The bacterial toxin Doc posed a problem of mixed chemistry. The site was a helical surface of leucine, valine, methionine and aromatic side chains, bordered by lysine, arginine and acidic residues. A binder had to cover the oily middle without burying a charge there, while offering polar partners to the rim.

The target sequence was: MYYLTEDDIILLNTFLIKKYSPKEQIDVVEPTSLHMTVESPKQYVFGEELYPSIYLKAANLYRNIVMKHIFHNGNKRTAFMALNVFLRKNSLHLKVDSDEAVEFTVRIATERLEEEEIAKWIERHIE

The starting design, a 71-residue minibinder, was: QSYEALLFIARQMKHGYDDPESIKVFYALMFSVPIKNISPEIVQMVVNFYKKKKAEGDDDDDDDEEEELEQ

Computed backbone of the complex, before any changes:
Amino acid sequence: MYYLTEDDIILLNTFLIKKYSPKEQIDVVEPTSLHMTVESPKQYVFGEELYPSIYLKAANLYRNIVMKHIFHNGNKRTAFMALNVFLRKNSLHLKVDSDEAVEFTVRIATERLEEEEIAKWIERHIE
Amino acid sequence: QSYEALLFIARQMKHGYDDPESIKVFYALMFSVPIKNISPEIVQMVVNFYKKKKAEGDDDDDDDEEEELEQ
């Protein structure tokens, strides 16, 4: 099982700001939230994984980056790209239309979707 | 593992992330190496891999962009 580091997520945010919003400030607004976001998919309770499937782990990572306001800007773009990289490092290939991905990422925040529903959406879009 | 990482990078290049900086970022993420250690020779190797895969025309999920452009 491969997990992203804080530096991986920061690299993605920095890259996406430079590419799409180059005048925006690049910084970690919530460093504790970034740390928790990286550690959360790895958690155990009573010797059992809190997120026992790759899809639940991916959903937890994706949801946390969308919702926790870790960066000044680009949180949604960073979240979706982090999801793609996470899945790929674990030999899964996400394929989803760009417009659908944007709409779903927004729905996570506006509808406060839980990890179970997000995981089902992820699984449906694995090639 | 190396082959699968290059396939992912090639897919990102197909979607418009084909400039040298974008290639370095995805290489750094996939191979877990510092971006400052990614030489122009590595970038060129990734570009060559992408051109080879594009010339093979082997994925039905590819975009319908024209590939006859001469360099």

Every structure and binding outcome described here came from prediction, and nothing was measured. Target residues are always identified as such, and all others belong to the binder. Each candidate was made from the best design so far, the current lead, and compared with it.

The first candidate was Q1Y+E4F. Q1, at the chain's start, had hydrogen-bonded to target Y2, and E4 in helix 1 had formed a salt bridge and a backbone hydrogen bond with target R88. The pair ranked lower. Y1 found no stable partner and F4 kept only the backbone bond, so lost polar contacts may have been the cost.

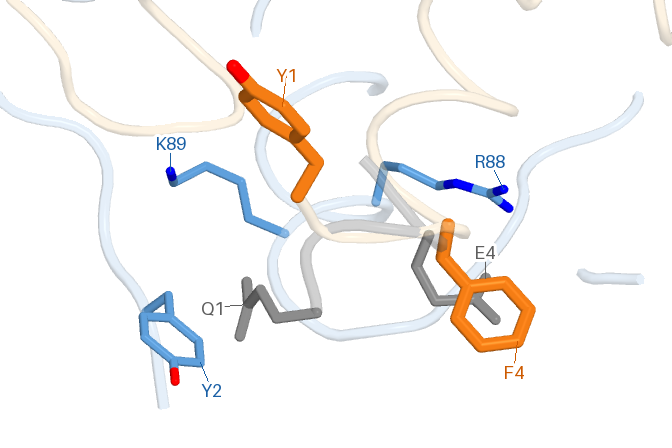
Q1Y+E4F is shown near target Y2, R88 and K89, with old side chains gray, new ones orange and target residues blue. Only one of the repeated predictions is pictured each time, with dashes for its possible hydrogen bonds; some don't hold up in repeat predictions, and the text doesn't count them.

M30I changed a helix 2 methionine that had rested against target R88 and K89. Predicted binding improved, making this the current lead. In a shifted pose, I30 contacted target V85 and R88 and made a backbone hydrogen bond to target K89, while Q1 lost its bond to target Y2. The shorter, branched side chain probably seated the helix better.

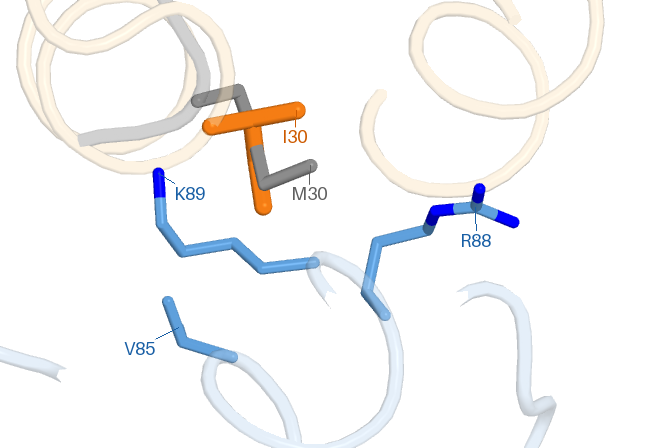
M30I is shown beside target V85, R88 and K89.

E66A removed a helix 4 charge that had no lasting contact with the target. The ranking was essentially unchanged, and the swap was not kept. Although the pose moved, A66 also lacked a partner, suggesting that this position mattered little.

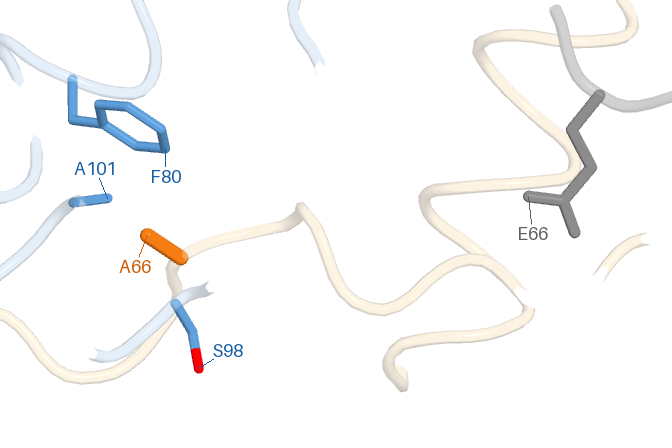
E66A is shown with target F80, S98 and A101, the old binder overlaid on the new pose.

F26L replaced a helix 2 ring that had lain against target F15 and M81. This candidate came out about level with the current lead, which stayed. L26 only grazed target M81, but the pose shifted and loop residue Y17 gained contact with target L16, perhaps compensating for the smaller side chain.

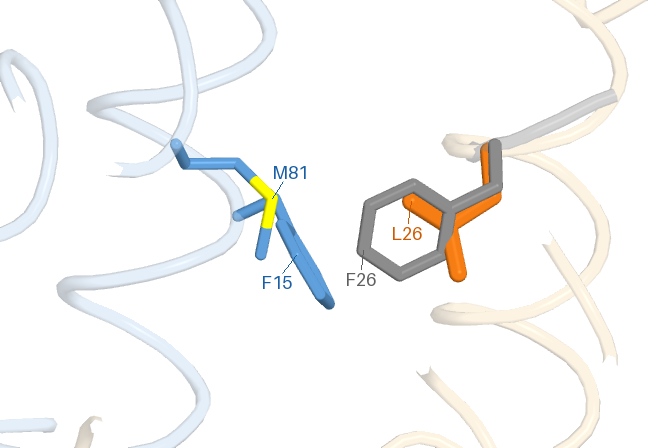
F26L is shown beside target F15 and M81.

In R11L+L29W, R11 of helix 1 had hydrogen-bonded to target H93. L29 of helix 2 had nestled among target D8, L11, L12 and V85, with a backbone hydrogen bond to target K89. Predicted binding was sharply reduced, and the binder could not be placed reliably. Tryptophan may have been too large for the leucine's niche, though the two swaps were not tested separately.

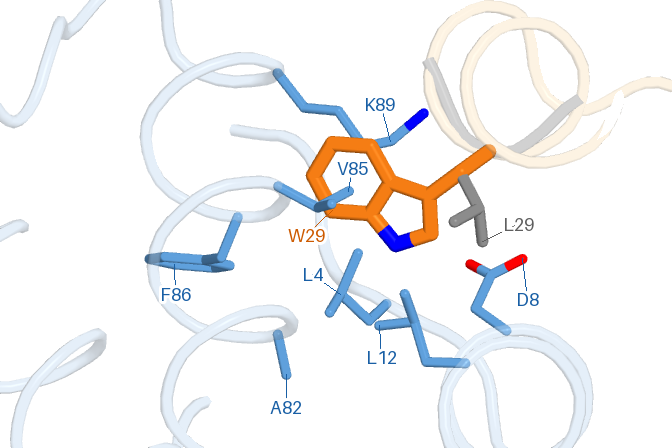
L29W is overlaid on the earlier pose, among target residues including D8, L12, V85 and K89.

F26R put arginine in place of the ring that touched target F15 and M81. It ranked far lower, with no trustworthy bound arrangement. Since leucine had been tolerated here, the likely trouble was a charge pressed against a nonpolar patch that could not replace its surrounding water.

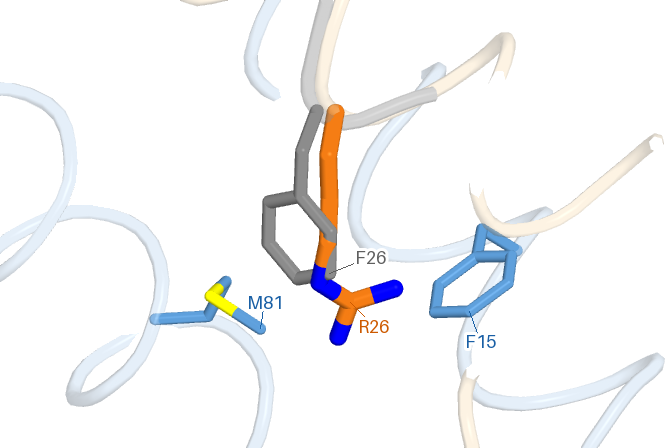
F26R is shown with target F15 and M81.

F8D+L29H altered F8 in helix 1, which had covered target N84, V85 and R88, and L29, seated among target D8, L11, L12 and V85. The ranking fell steeply. The model was too uncertain to assign contacts, but trading two hydrophobic side chains for polar ones plausibly undermined the core of the interface.

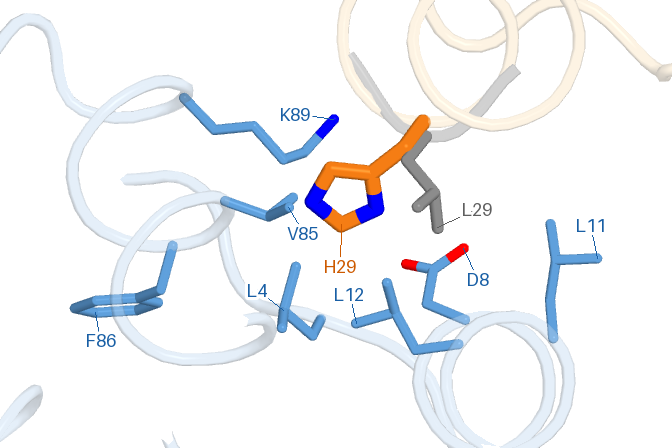
L29H is overlaid on the earlier pose, among target residues including D8, L11, L12 and V85.

A5D+L69K changed A5 in helix 1, which had only brushed target R88, and L69 in helix 4, which had no regular partner. The candidate ranked higher, and both swaps joined M30I in the current lead. D5 formed a salt bridge with target R88, R11 gained one with target E127, and K69 stayed unengaged. An acid beside the target's arginine was the likeliest benefit, although A5D was never tried alone.

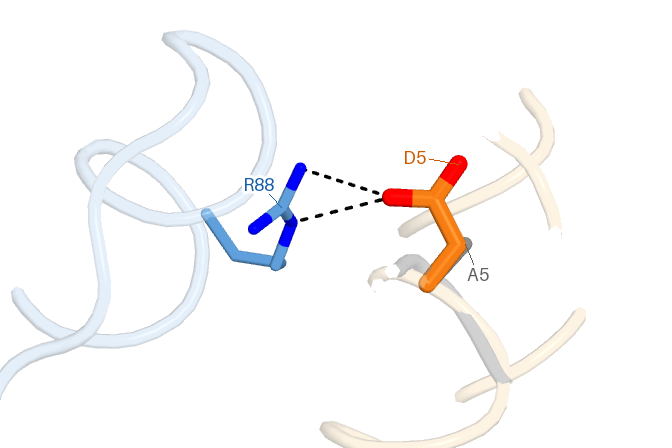
A5D is shown beside target R88.

F26R+I30L changed two helix 2 residues: F26, against target F15 and M81, and I30, which touched target R88 and made the backbone bond to target K89. Predicted binding was greatly reduced, and no dependable pose emerged. F26R alone had done the same, so little could be learned about leucine at position 30.

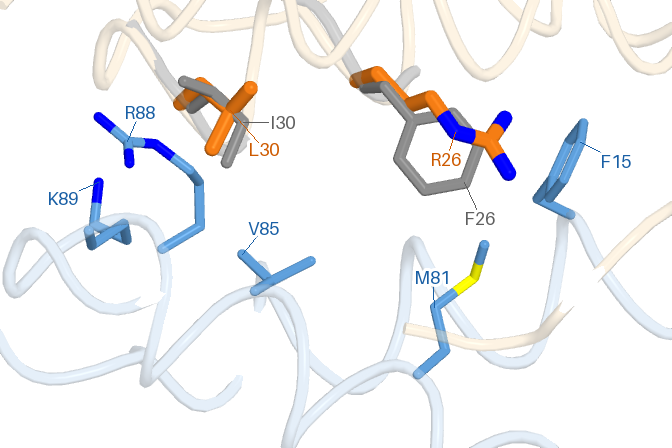
F26R+I30L is shown with target F15, M81, V85, R88 and K89.

E4W+Q12H lay in helix 1, where E4 by now hydrogen-bonded to target H93 and Q12 skimmed target M81. Predicted binding was about the same, so neither swap was retained. The pose shifted, with W4 leaning on target H93 and H12 on target M81. New packing may have offset the lost hydrogen bond.

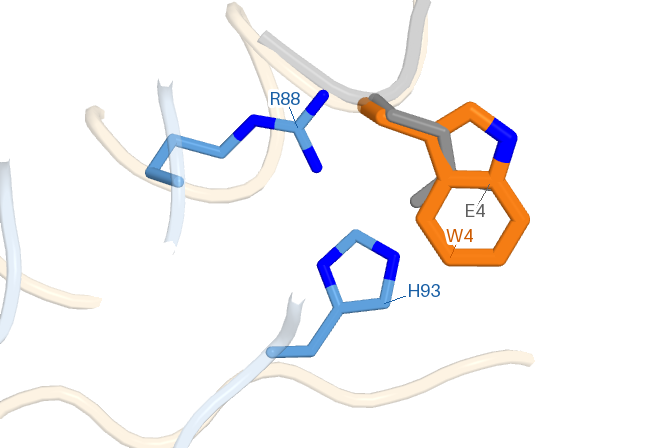
E4W is shown near target R88 and H93.

E4L+I30Y replaced the glutamate bonded to target H93 and the isoleucine at target R88 and K89. It ranked far below the current lead. L4 scarcely reached target R88, and Y30 contacted target V85 and R88 without the backbone bond. F8 left target N84 and V85 and picked up target H93, while R11 lost its bridge to target E127. The bulky tyrosine may have displaced its neighbors, with the loss of E4 possibly contributing.

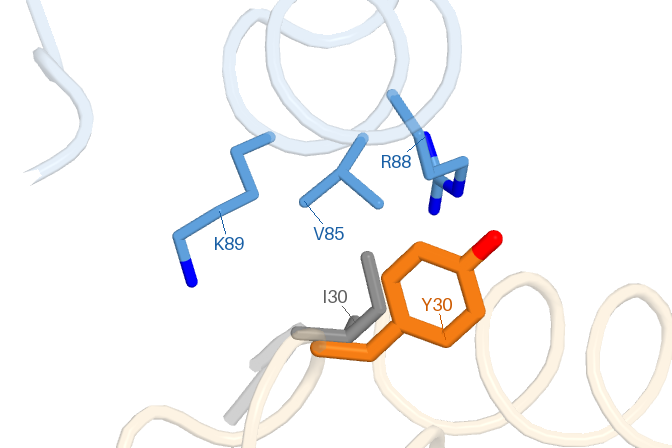
I30Y is shown beside target V85, R88 and K89.

E4D+I30M shortened the acid that reached target H93 and restored methionine beside target R88 and K89. The result was a lower ranking. D4 merely grazed target R88, and M30 lay against target V85 and R88 without the backbone bond. R11 gained contact with target H93 but lost its salt bridge. Undoing M30I probably hurt, and aspartate may have been too short to keep E4's hydrogen bond.

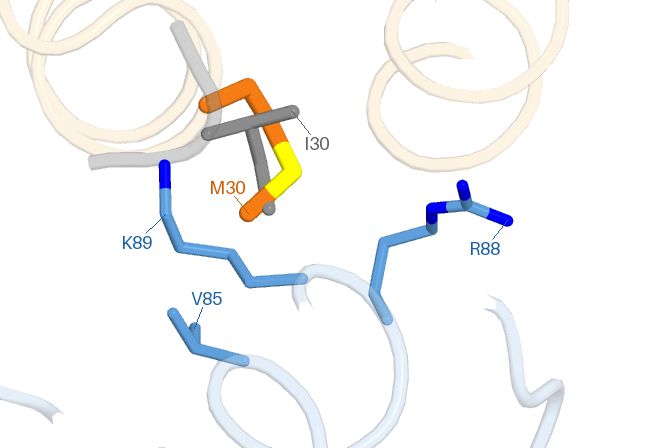
I30M is shown beside target V85, R88 and K89.

D19E+I30Y lengthened a loop aspartate that had formed a salt bridge with target K19, and replaced the isoleucine at target R88 and K89. A large drop in predicted binding followed, leaving no credible pose to inspect. Both candidates carrying Y30 had fared badly, which cast suspicion on its bulk without clearing D19E.

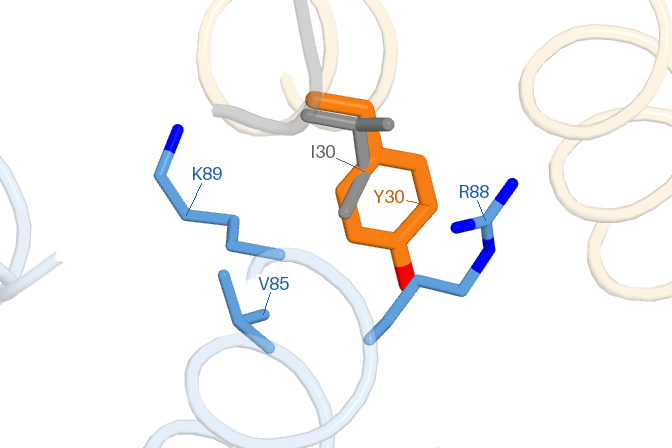
I30Y is shown with target V85, R88 and K89.

Q1S+E70L changed both ends of the chain. Q1 had lightly touched target R88, and E70 in helix 4 had made no persistent contact. This candidate ranked higher and became the current lead, with both swaps carried forward. S1 still only brushed target R88 and L70 found no partner, so the contacts did not explain the gain.

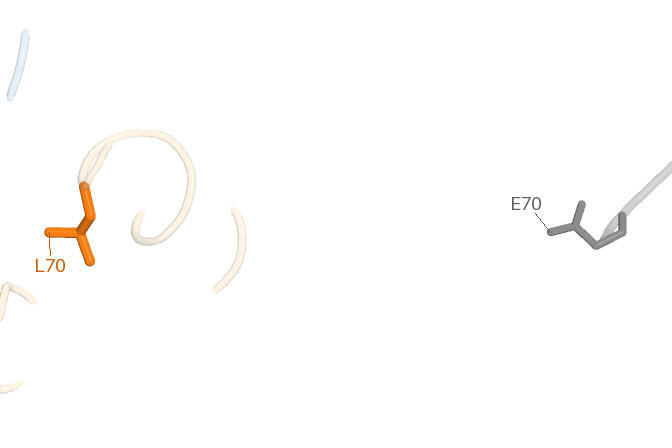
E70L is shown with the old binder overlaid on the new pose and no target residue close enough to draw.

E4N+I30M placed a short amide where E4 had bonded to target H93, and methionine where I30 had met target R88 and K89. Predicted binding was much reduced. N4 hardly touched target R88, and Y17 lost contact with target L16. M30 contacted target V85, R88 and K89 and kept the backbone bond, so that bond alone was apparently not enough.

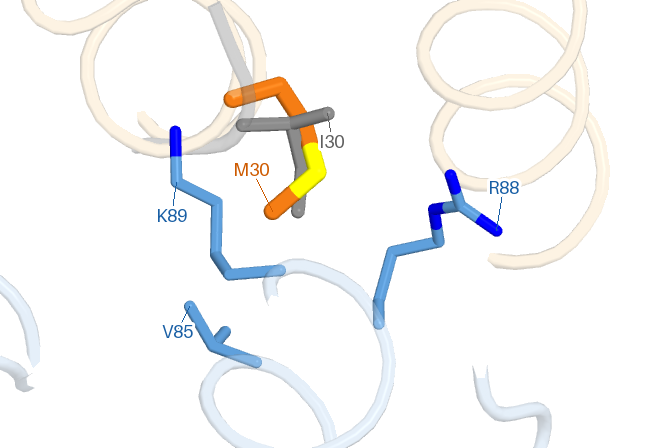
I30M is shown with target V85, R88 and K89.

S1L+E4W introduced hydrophobic side chains where S1 had skimmed target R88 and E4 had bonded to target H93. The pair ranked far lower. L1 had no stable contact, and W4 rested on target H93. Because W4 had been tolerated alongside Q12H, the difference might have come from S1L, the absence of H12 or the changed lead; the contacts did not settle it.

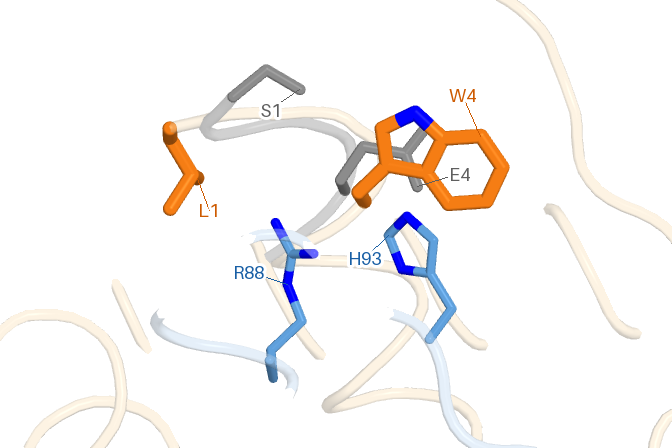
S1L+E4W is shown near target R88 and H93.

E4L+F8H altered the helix 1 partner of target H93 and the ring spanning target N84, V85 and R88. Its ranking was far lower. L4 only grazed target R88, which was also the sole contact left to H8. Y17 lost target L16, and I30 lost its backbone bond to target K89. The smaller, more polar histidine seemed a poor cover for this patch, though E4L may have shared the blame.

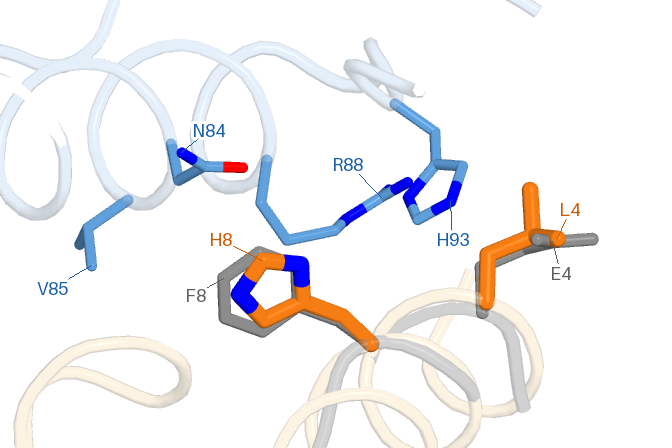
E4L+F8H is shown with target N84, V85, R88 and H93.

V25D+F26L changed neighbors in helix 2: V25 had touched target L11 and F15, and F26 target F15 and M81. Predicted binding fell sharply, and the binder's placement became uncertain. F26L alone had made little difference in an earlier lead, so the probable cause was aspartate's charge facing two hydrophobic residues.

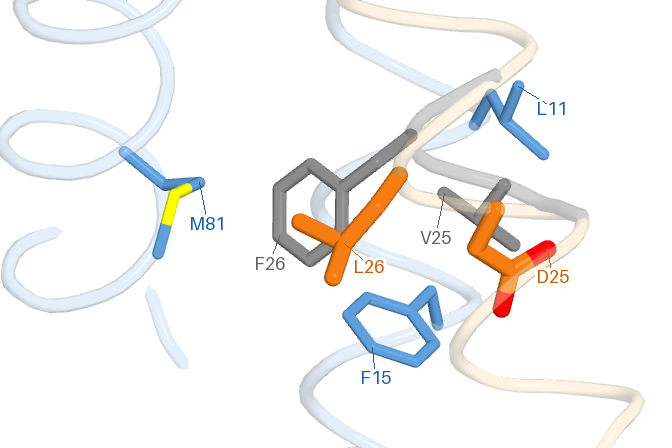
V25D+F26L is overlaid on the earlier pose beside target L11, F15 and M81.

K69E reversed a helix 4 charge that had no consistent partner on the target. The ranking held about steady, and the current lead stayed. E69 was equally unengaged. This indifference to charge supported the idea that D5 had supplied the earlier gain from A5D+L69K.

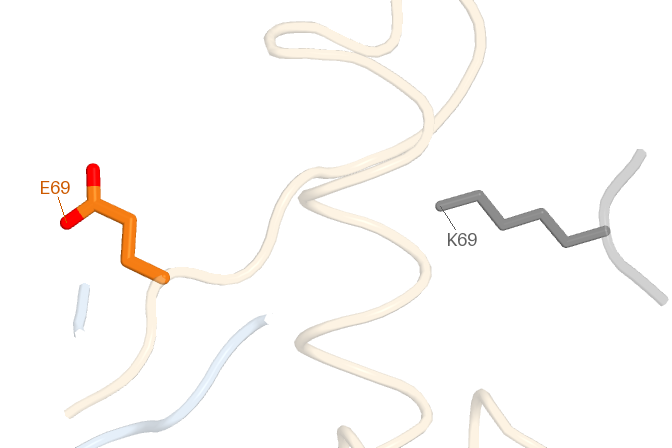
K69E is shown with the old binder overlaid on the new pose and no target residue near enough to draw.

The best design overall carried Q1S+A5D+M30I+L69K+E70L. It ranked far higher than the start, and its interface was predicted with confidence.

Its sequence was: SSYEDLLFIARQMKHGYDDPESIKVFYALIFSVPIKNISPEIVQMVVNFYKKKKAEGDDDDDDDEEEEKLQ

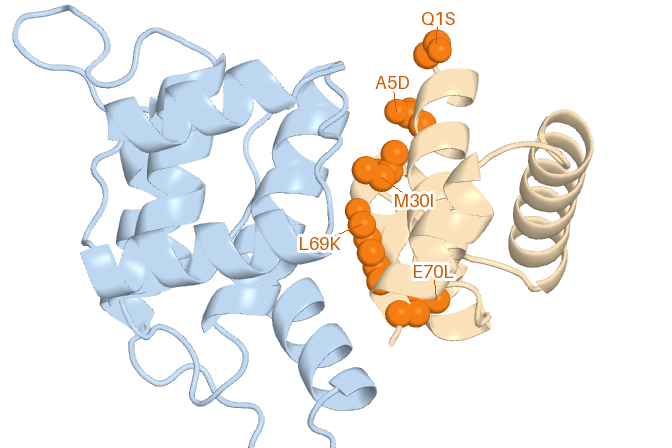
The final complex is shown with the target pale blue, the binder pale orange and the side chains that differ from the start as orange spheres.

The predictions favored a closely fitted hydrophobic face on helix 2: V25 against target L11 and F15, phenylalanine or leucine at position 26 near target M81, L29 among target L11, L12 and V85, and isoleucine over methionine at position 30. Two aromatics extended that face, with F8 over target N84, V85 and R88, and the never-varied Y17 across target F15, L16, K19, Y20 and M81.

At the rim, the favored design paired opposite charges: D5 with target R88, D19 with target K19, and R11 with target E127. Hydrogen bonds joined S32 to target K89 and E4 to target H93. No candidate replacing E4 ranked higher, though each carried a second swap. The predictions argued most clearly against charge on the oily patch, as with arginine at position 26 and probably aspartate at 25. Paired swaps also cautioned, less firmly, against polar residues at positions 8 and 29 and large aromatics at 29 and 30.